Fitting a nanobody to a MarR family regulator

How do you grip a patch of protein that mixes oily side chains, charged groups and exposed backbone? Covering the oily parts is favorable, but any polar group that loses its water needs a new partner. That is the problem posed by the strands and loops of our site, on a MarR family transcriptional regulator from Methanomicrobiales.

Here is the target: MYDLVSFVGRGGVRRRVIKGLIKPNSPTDLAKQLDIERSTVSRVILELAEKGLVECLTPDSRMGRYYRTTEIGRKVIDVIEGKGE

And here is the starting nanobody: QVQLVESGGGLVQAGGSLRLSCAASGYISNVAVYGWFRQAPGKEREGVAAMIVEDGTELYADSVKGRFTISRDKGKNTVYLQMDSLKPEDTATYYCAARVRLSSGRLEYQWGQGTQVTVSS

This is the structural model for those sequences.
């Protein structure tokens, strides 16, 4: 938890991406919504997924990838946003 | 812990329509995604449609966009695939699938037995 808060908190793009996946979303639509290059958003999603902060809802699918922030990811957001205080 | 039973497959002429049904039972409150997959002989299984349960978002493979529609009847715990403008290349065994959240927090696939769709020219 503590290491994850630091990891997300150090990156402005990481913070925006993890918050943008609280509701299910695609990398393409998220990139448009955030006005960030799609390749950048995709790399950040992979980093977050590796840490267990987001998850792919549609792996092994030719329908495109759809992601959502995990329960752990939402807890990290809550700490960063100061909701515990 | 989720059971899926497909029905509605059959033989149909090119240009025709079929509606597949998938009755879901068991511990369905944990289903995050319903999906339809297909597999033709000698080919890999491929996803054709999915529905994100949380918000109802529908996803489609490019090969079926505009022709196939996924829908769900919450009251009957049934997921449908409406297939219009069918082509011979849509011939395959069609599988209903669910991604179910386990107590560990991980998502696991549950699969139906499959129903055959054959599209003749």
């Amino acid at each position: 938890m503590y290491d994850l808060v630091s990891f997300v908190g150090r990156g402005g793009v990481r913070r925006r991406v993890i918050k943008g996946l609280i509701k299910p979303n695609s990398p393409t639509d998220l990139a448009k919504q955030l006005d960030i290059e799609r390749s950048t958003v995709s790399r950040v999603i992979l980093e977050l997924a590796e840490k267990g902060l987001v998850e792919c809802l549609t792996p092994d699918s030719r329908m495109g990838r759809y992601y959502r922030t995990t329960e752990i990811g939402r807890k990290v957001i809550d700490v960063i946003e100061g909701k515990g205080e | 812990q989720v059971q899926l039973v497909e029905s509605g497959g059959g033989l149909v002429q090119a240009g025709g329509s079929l509606r597949l049904s998938c009755a879901a039972s068991g511990y369905i409150s944990n289903v995050a995604v319903y999906g339809w997959f297909r597999q033709a002989p000698g080919k890999e299984r491929e996803g054709v449609a999915a529905m994100i349960v949380e918000d109802g978002t529908e996803l489609y493979a490019d090969s079926v966009k505009g022709r196939f529609t996924i829908s769900r009847d919450k009251g009957k715990n049934t997921v449908y695939l409406q297939m219009d403008s069918l082509k011979p290349e849509d011939t395959a065994t069609y599988y209903c699938a669910a991604r179910v959240r386990l107590s560990s927090g991980r998502l696991e696939y549950q699969w139906g037995q499959g129903t055959q769709v054959t599209v003749s020219s």

Numbering runs sequentially along each chain, without an antibody scheme. The structures and binding effects are all computed, not measured, and may be mistaken. In each round, a script mutates the best design so far, and we compare the two.

1. We begin with V33L in CDR1 and L59V in CDR2. The binder's Val33 rests on target Leu57, and its Leu59 lies against target Thr58 and Tyr66. The pair is predicted to weaken binding, so we keep the starting design. The variant cannot be placed reliably on the target. Growing one side chain while shrinking another may spoil the fit, but we cannot say which change matters.

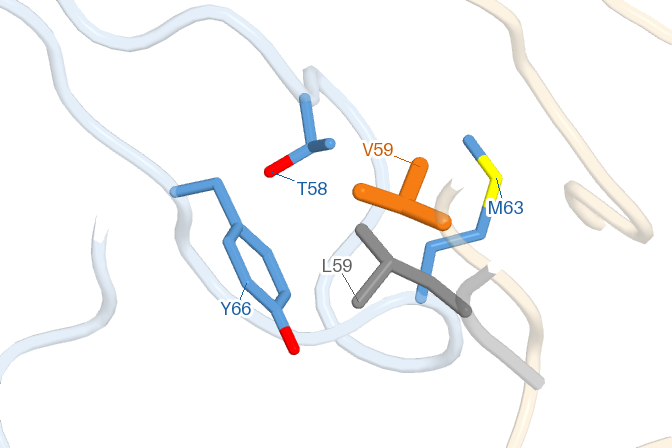
L59V beside target Thr58, Met63 and Tyr66, with the old side chain gray, the new one orange and the target blue. The close-ups each come from a single predicted structure, whose polar contacts are dashed; the text follows the consensus of the predictions, so the two can differ.

2. Now take V33Y alone, which puts an aromatic ring in place of the valine touching target Leu57. Predicted binding diminishes sharply, and the mutation is dropped. There is no trustworthy pose to inspect, but a reasonable inference is that tyrosine is too bulky for the space valine fills.

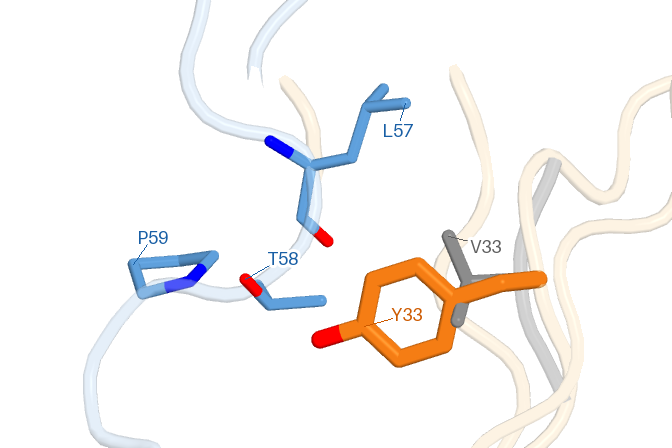
V33Y laid onto the earlier design's pose, with target Leu57, Thr58 and Pro59.

3. Next come T57I and S104T. Binder Thr57, in CDR2, contacts target Tyr66, while Ser104, in CDR3, has no lasting contact with the target. Together they are predicted to diminish binding, and neither is kept. The modelled placement is uncertain, so contacts cannot explain the loss or assign it to either mutation.

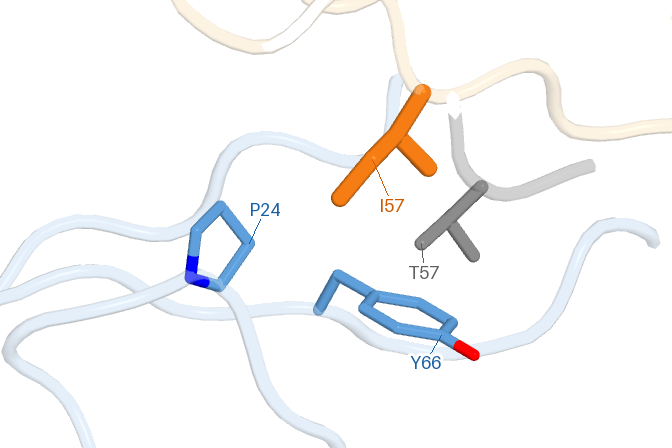
T57I near target Pro24 and Tyr66.

4. This round combines V33I with R99Y. Binder Val33 touches target Leu57; Arg99, in CDR3, hydrogen-bonds to the backbone of target Cys56 and leans on target Pro59. The prediction is much weaker binding, so the starting design stays. No dependable pose emerges. Crowding at position 33 and loss of arginine's flexible reach are both plausible causes.

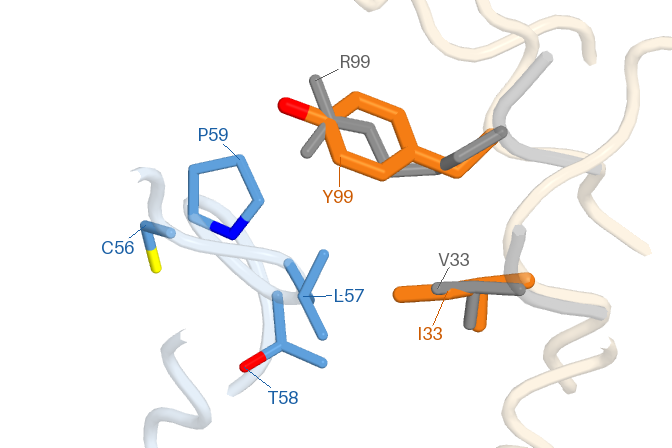
R99Y and V33I with target Cys56, Leu57, Thr58 and Pro59.

5. E54D and D55E exchange neighboring acids in CDR2. Binder Glu54 forms a salt bridge with target Arg68 and contacts target Pro24, which binder Asp55 only grazes. The exchange is predicted to weaken binding greatly and is discarded. We get no reliable geometry, but net charge is unchanged, so placement probably matters: a shorter acid at 54 may fail to reach the arginine.

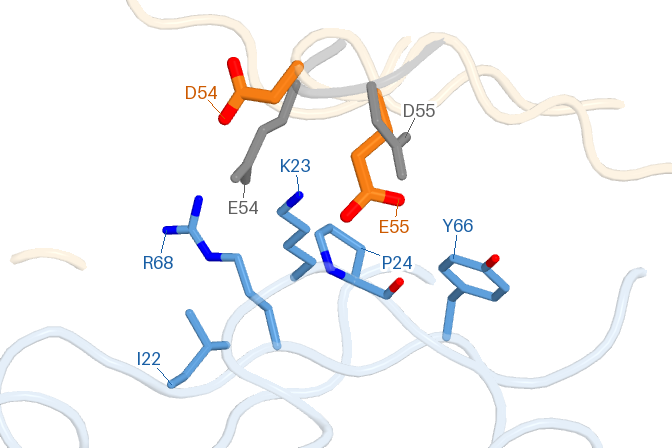
E54D and D55E laid onto the earlier design's pose, near target Lys23, Pro24, Tyr66 and Arg68.

6. What about L59Y, at the binder leucine lying against target Thr58 and Tyr66? It is predicted to diminish binding severely, and leucine remains. The variant has no well-defined position on the target. Perhaps a rigid, polar-tipped ring cannot settle where the branched hydrocarbon sits.

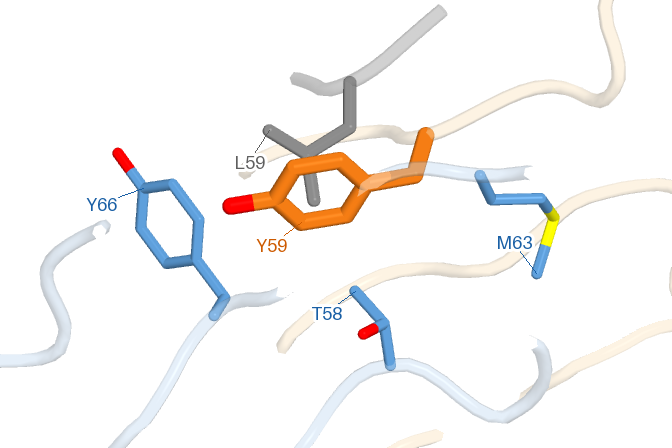
L59Y beside target Thr58, Met63 and Tyr66.

7. We turn to A32L and D55N. Ala32, in CDR1, makes no consistent target contact, and binder Asp55 grazes target Pro24. The pair is predicted to strengthen binding, giving a new best design so far. Leu32 brushes target Leu57 and Arg68, while Asn55 still only grazes the proline. Elsewhere, binder Leu107 meets target Glu55, and binder Arg99 loses its backbone hydrogen bond. Added nonpolar reach may help, as may removing a charge beside the proline; we cannot separate them.

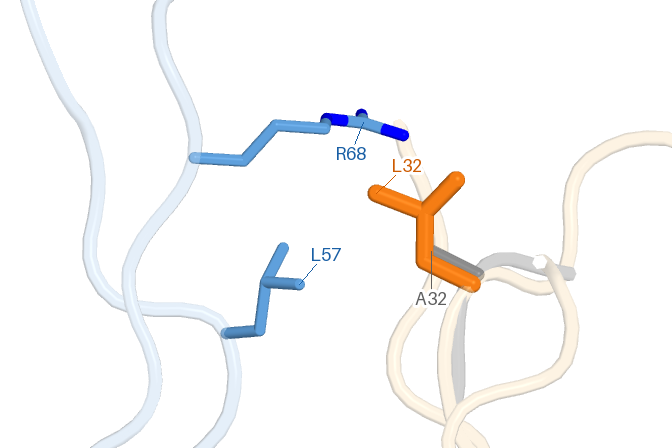
A32L with target Leu57 and Arg68.

8. A50L and V53I both lie in CDR2, where Ala50 touches target Met63 and Val53 has no stable contact. They are predicted to boost binding, and both carry forward. Leu50 spans target Thr58 and Met63, while Ile53 still lacks a partner. The framework contacts rearrange too: binder Phe37 meets target Ser61, and binder Gly47 hydrogen-bonds to that serine, backbone to backbone. Target Arg62 leaves binder Glu46 and Ala61 and forms a salt bridge with binder Glu44. Leucine filling spare room is the likelier cause, though it is not tested alone.

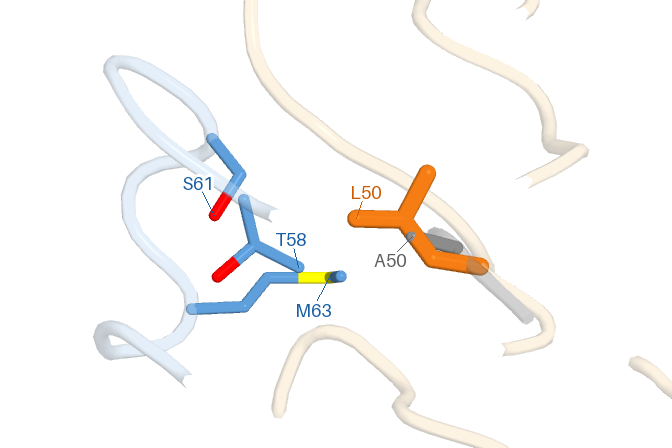
A50L among target Thr58, Ser61 and Met63.

9. Here T57I appears on its own, replacing the binder threonine against target Tyr66. Predicted binding strengthens, and the mutation joins the best design so far. Isoleucine keeps that contact and probably offers the ring a better nonpolar surface. Meanwhile, binder Asn55 gains a hydrogen bond to the backbone of target Pro24, and binder Leu32 and Leu59 settle against target Arg68 and Met63, respectively. The contrast with round 3 could reflect either the absence of S104T or the mutations adopted since.

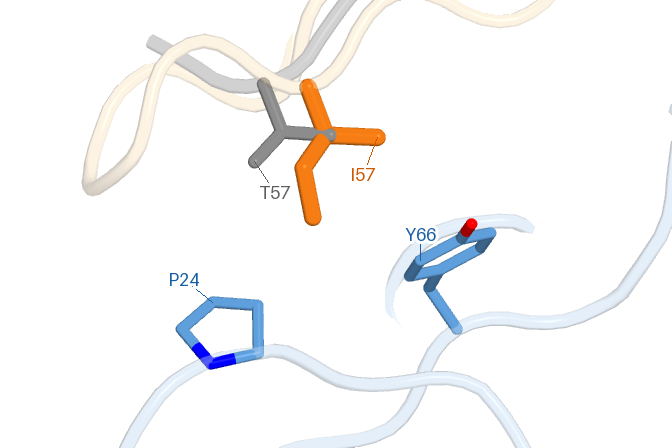
T57I alongside target Pro24 and Tyr66.

10. Now consider I57Y with Y109P. Binder Ile57 contacts target Tyr66; Tyr109, in CDR3, rests on target Pro59 and hydrogen-bonds to its backbone. Binding is predicted to weaken markedly, so we take neither. The complex is too uncertain to read. Proline cannot donate tyrosine's hydrogen bond and may bend the loop, although the larger ring at 57 could also contribute.

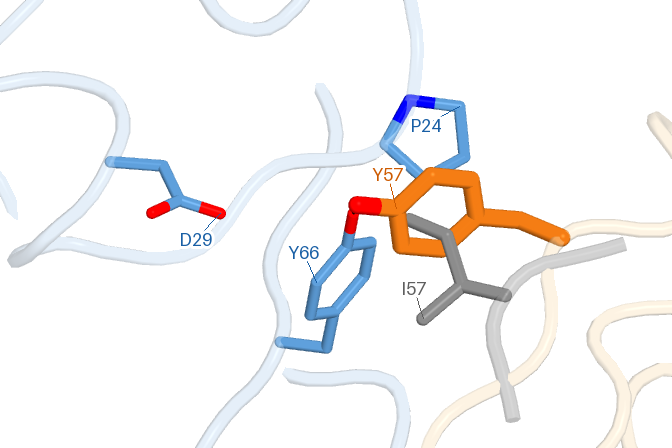
I57Y with target Pro24, Asp29 and Tyr66.

11. The next pair is N55F and L107P. Binder Asn55 touches target Pro24 and bonds to its backbone, while Leu107, in CDR3, lies against target Glu55. These mutations are predicted to diminish binding greatly and are set aside. Phe55 contacts target Lys23 and Pro24 without the hydrogen bond, and Pro107 has no regular partner. Binder Leu32 and Phe37 lose contacts as well, suggesting a disturbance that spreads beyond the mutated sites.

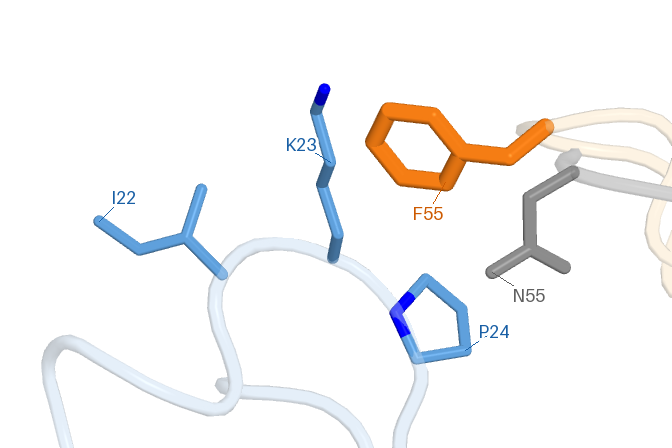
N55F near target Ile22, Lys23 and Pro24.

12. I28T changes a CDR1 residue with no persistent target contact, and R99F replaces the binder arginine leaning on target Pro59. Predicted binding is essentially unchanged, so the best design so far stands. Phe99 touches target Leu57 and Pro59, but binder Leu32 loses target Arg68, and binder Leu59 loses target Met63. The gains and losses may cancel, and a positive charge at 99 appears dispensable here.

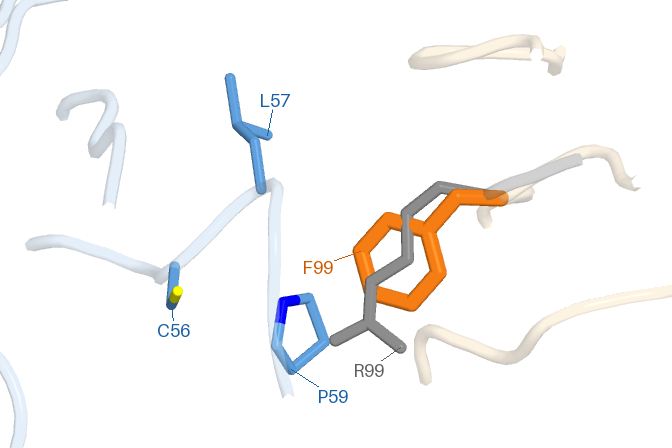
R99F beside target Cys56, Leu57 and Pro59.

13. This time I28T accompanies N30S, at CDR1 positions that do not consistently reach the target. The pair is predicted to leave binding about the same and is not adopted. Neither new side chain finds a contact, which probably explains the indifference.

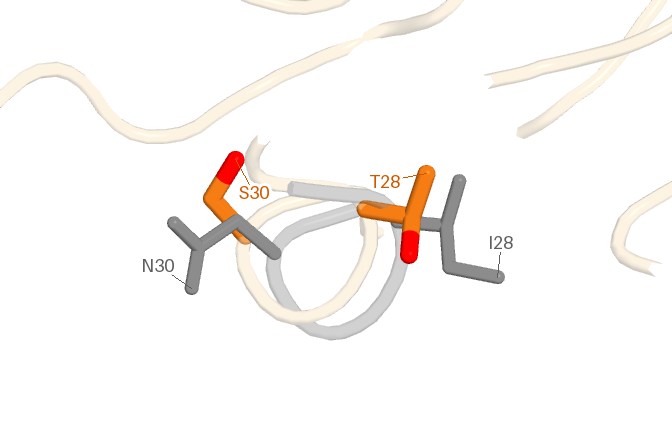
I28T and N30S, with no target residue near enough to draw.

14. R101T and L107N alter two CDR3 residues facing target Glu55. Leu107 rests against it, and Arg101 forms a salt bridge with it while sitting near the like charge of target Arg68. The combination is predicted to weaken binding, so both originals stay. Asn107 hydrogen-bonds to the glutamate, but Thr101 loses touch with the target, and binder Leu32 parts from Arg68. The new bond and any relief of repulsion apparently fail to repay those losses.

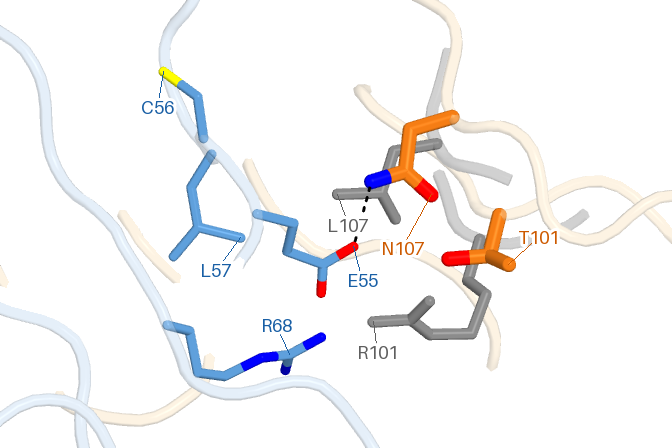
L107N and R101T with target Glu55, Cys56, Leu57 and Arg68.

15. Take V33M together with L50F. Binder Val33 sits on target Leu57, and binder Leu50 on target Thr58 and Met63. Computed binding diminishes steeply, and the pair is dropped. Met33 only skims target Leu57 and Thr58. Phe50 keeps leucine's partners and adds target Ser61, but binder Phe37 loses that serine and binder Leu59 loses Thr58. One or both larger side chains may be displacing their neighbors.

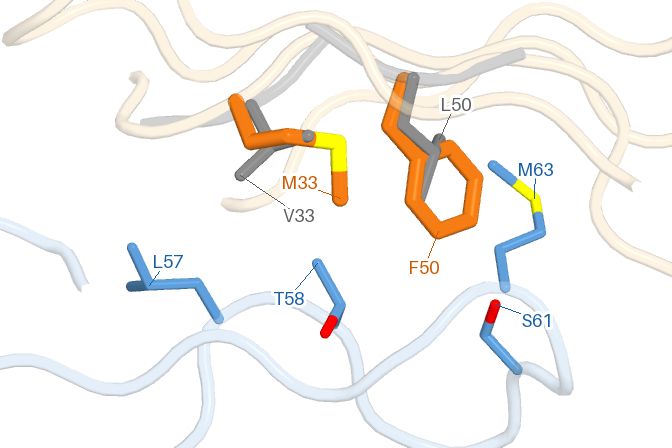
L50F and V33M among target Leu57, Thr58, Ser61 and Met63.

16. Y109W replaces the binder tyrosine that covers target Pro59 and bonds to its backbone. The prediction is little change in binding, so tyrosine stays. Tryptophan preserves both interactions and reaches target Thr58, while binder Leu59 loses target Met63. Either ring seems to serve, probably because each combines a flat face with a hydrogen-bond donor.

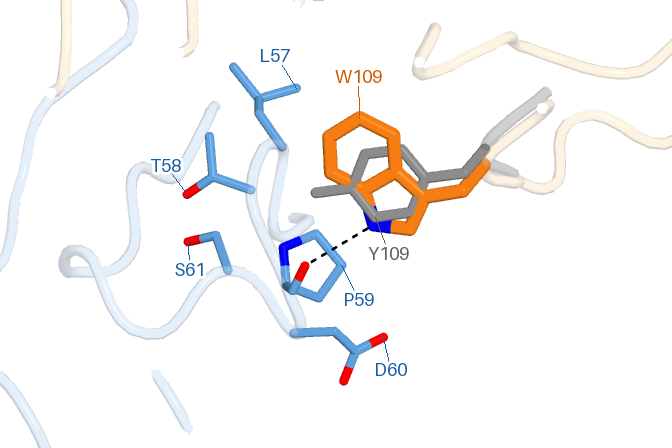
Y109W beside target Thr58, Pro59, Asp60 and Ser61.

The overall best design comes from round 9 and carries A32L, A50L, V53I, D55N and T57I. It is predicted to bind far more strongly than the start, with moderate confidence in the modelled interface.

Here is its sequence: QVQLVESGGGLVQAGGSLRLSCAASGYISNVLVYGWFRQAPGKEREGVALMIIENGIELYADSVKGRFTISRDKGKNTVYLQMDSLKPEDTATYYCAARVRLSSGRLEYQWGQGTQVTVSS

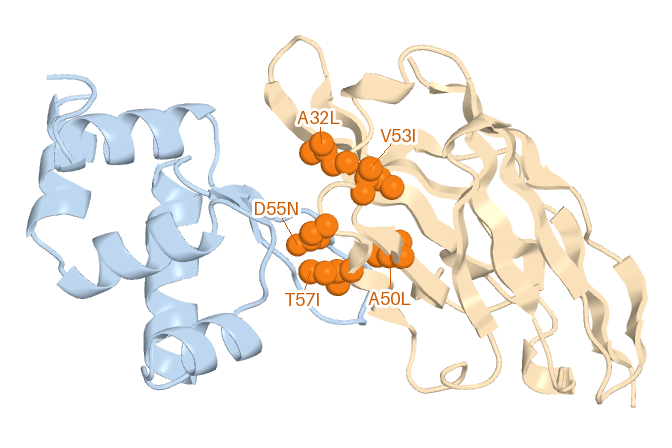
The final complex, with the target pale blue, the binder pale orange and the side chains that differ from the start as orange spheres.

So what does this target want? The predictions favor medium-sized aliphatic side chains across its nonpolar surface. Binder Leu50, Ile52, Ile57 and Leu59 together cover target Pro24, Thr58, Met63 and Tyr66, while binder Leu32 and a compact Val33 meet target Leu57. Framework Phe37 and Gly47 hold target Ser61.

They also favor well-placed polar partners: binder Glu54 for target Arg68, binder Arg101 for target Glu55, a neutral amide at binder 55 for the backbone of target Pro24, and an aromatic hydrogen-bond donor at binder 109 for target Pro59.

As for what to avoid, the predictions argue most directly against tyrosine at binder 33 or 59. Paired mutations also cast doubt on other enlargements at 33, rings at 50, 55 or 57, shortened salt-bridge partners, and proline at 107 or 109. In these models, a larger side chain seems most useful when it fills spare room and leaves its neighbors well seated.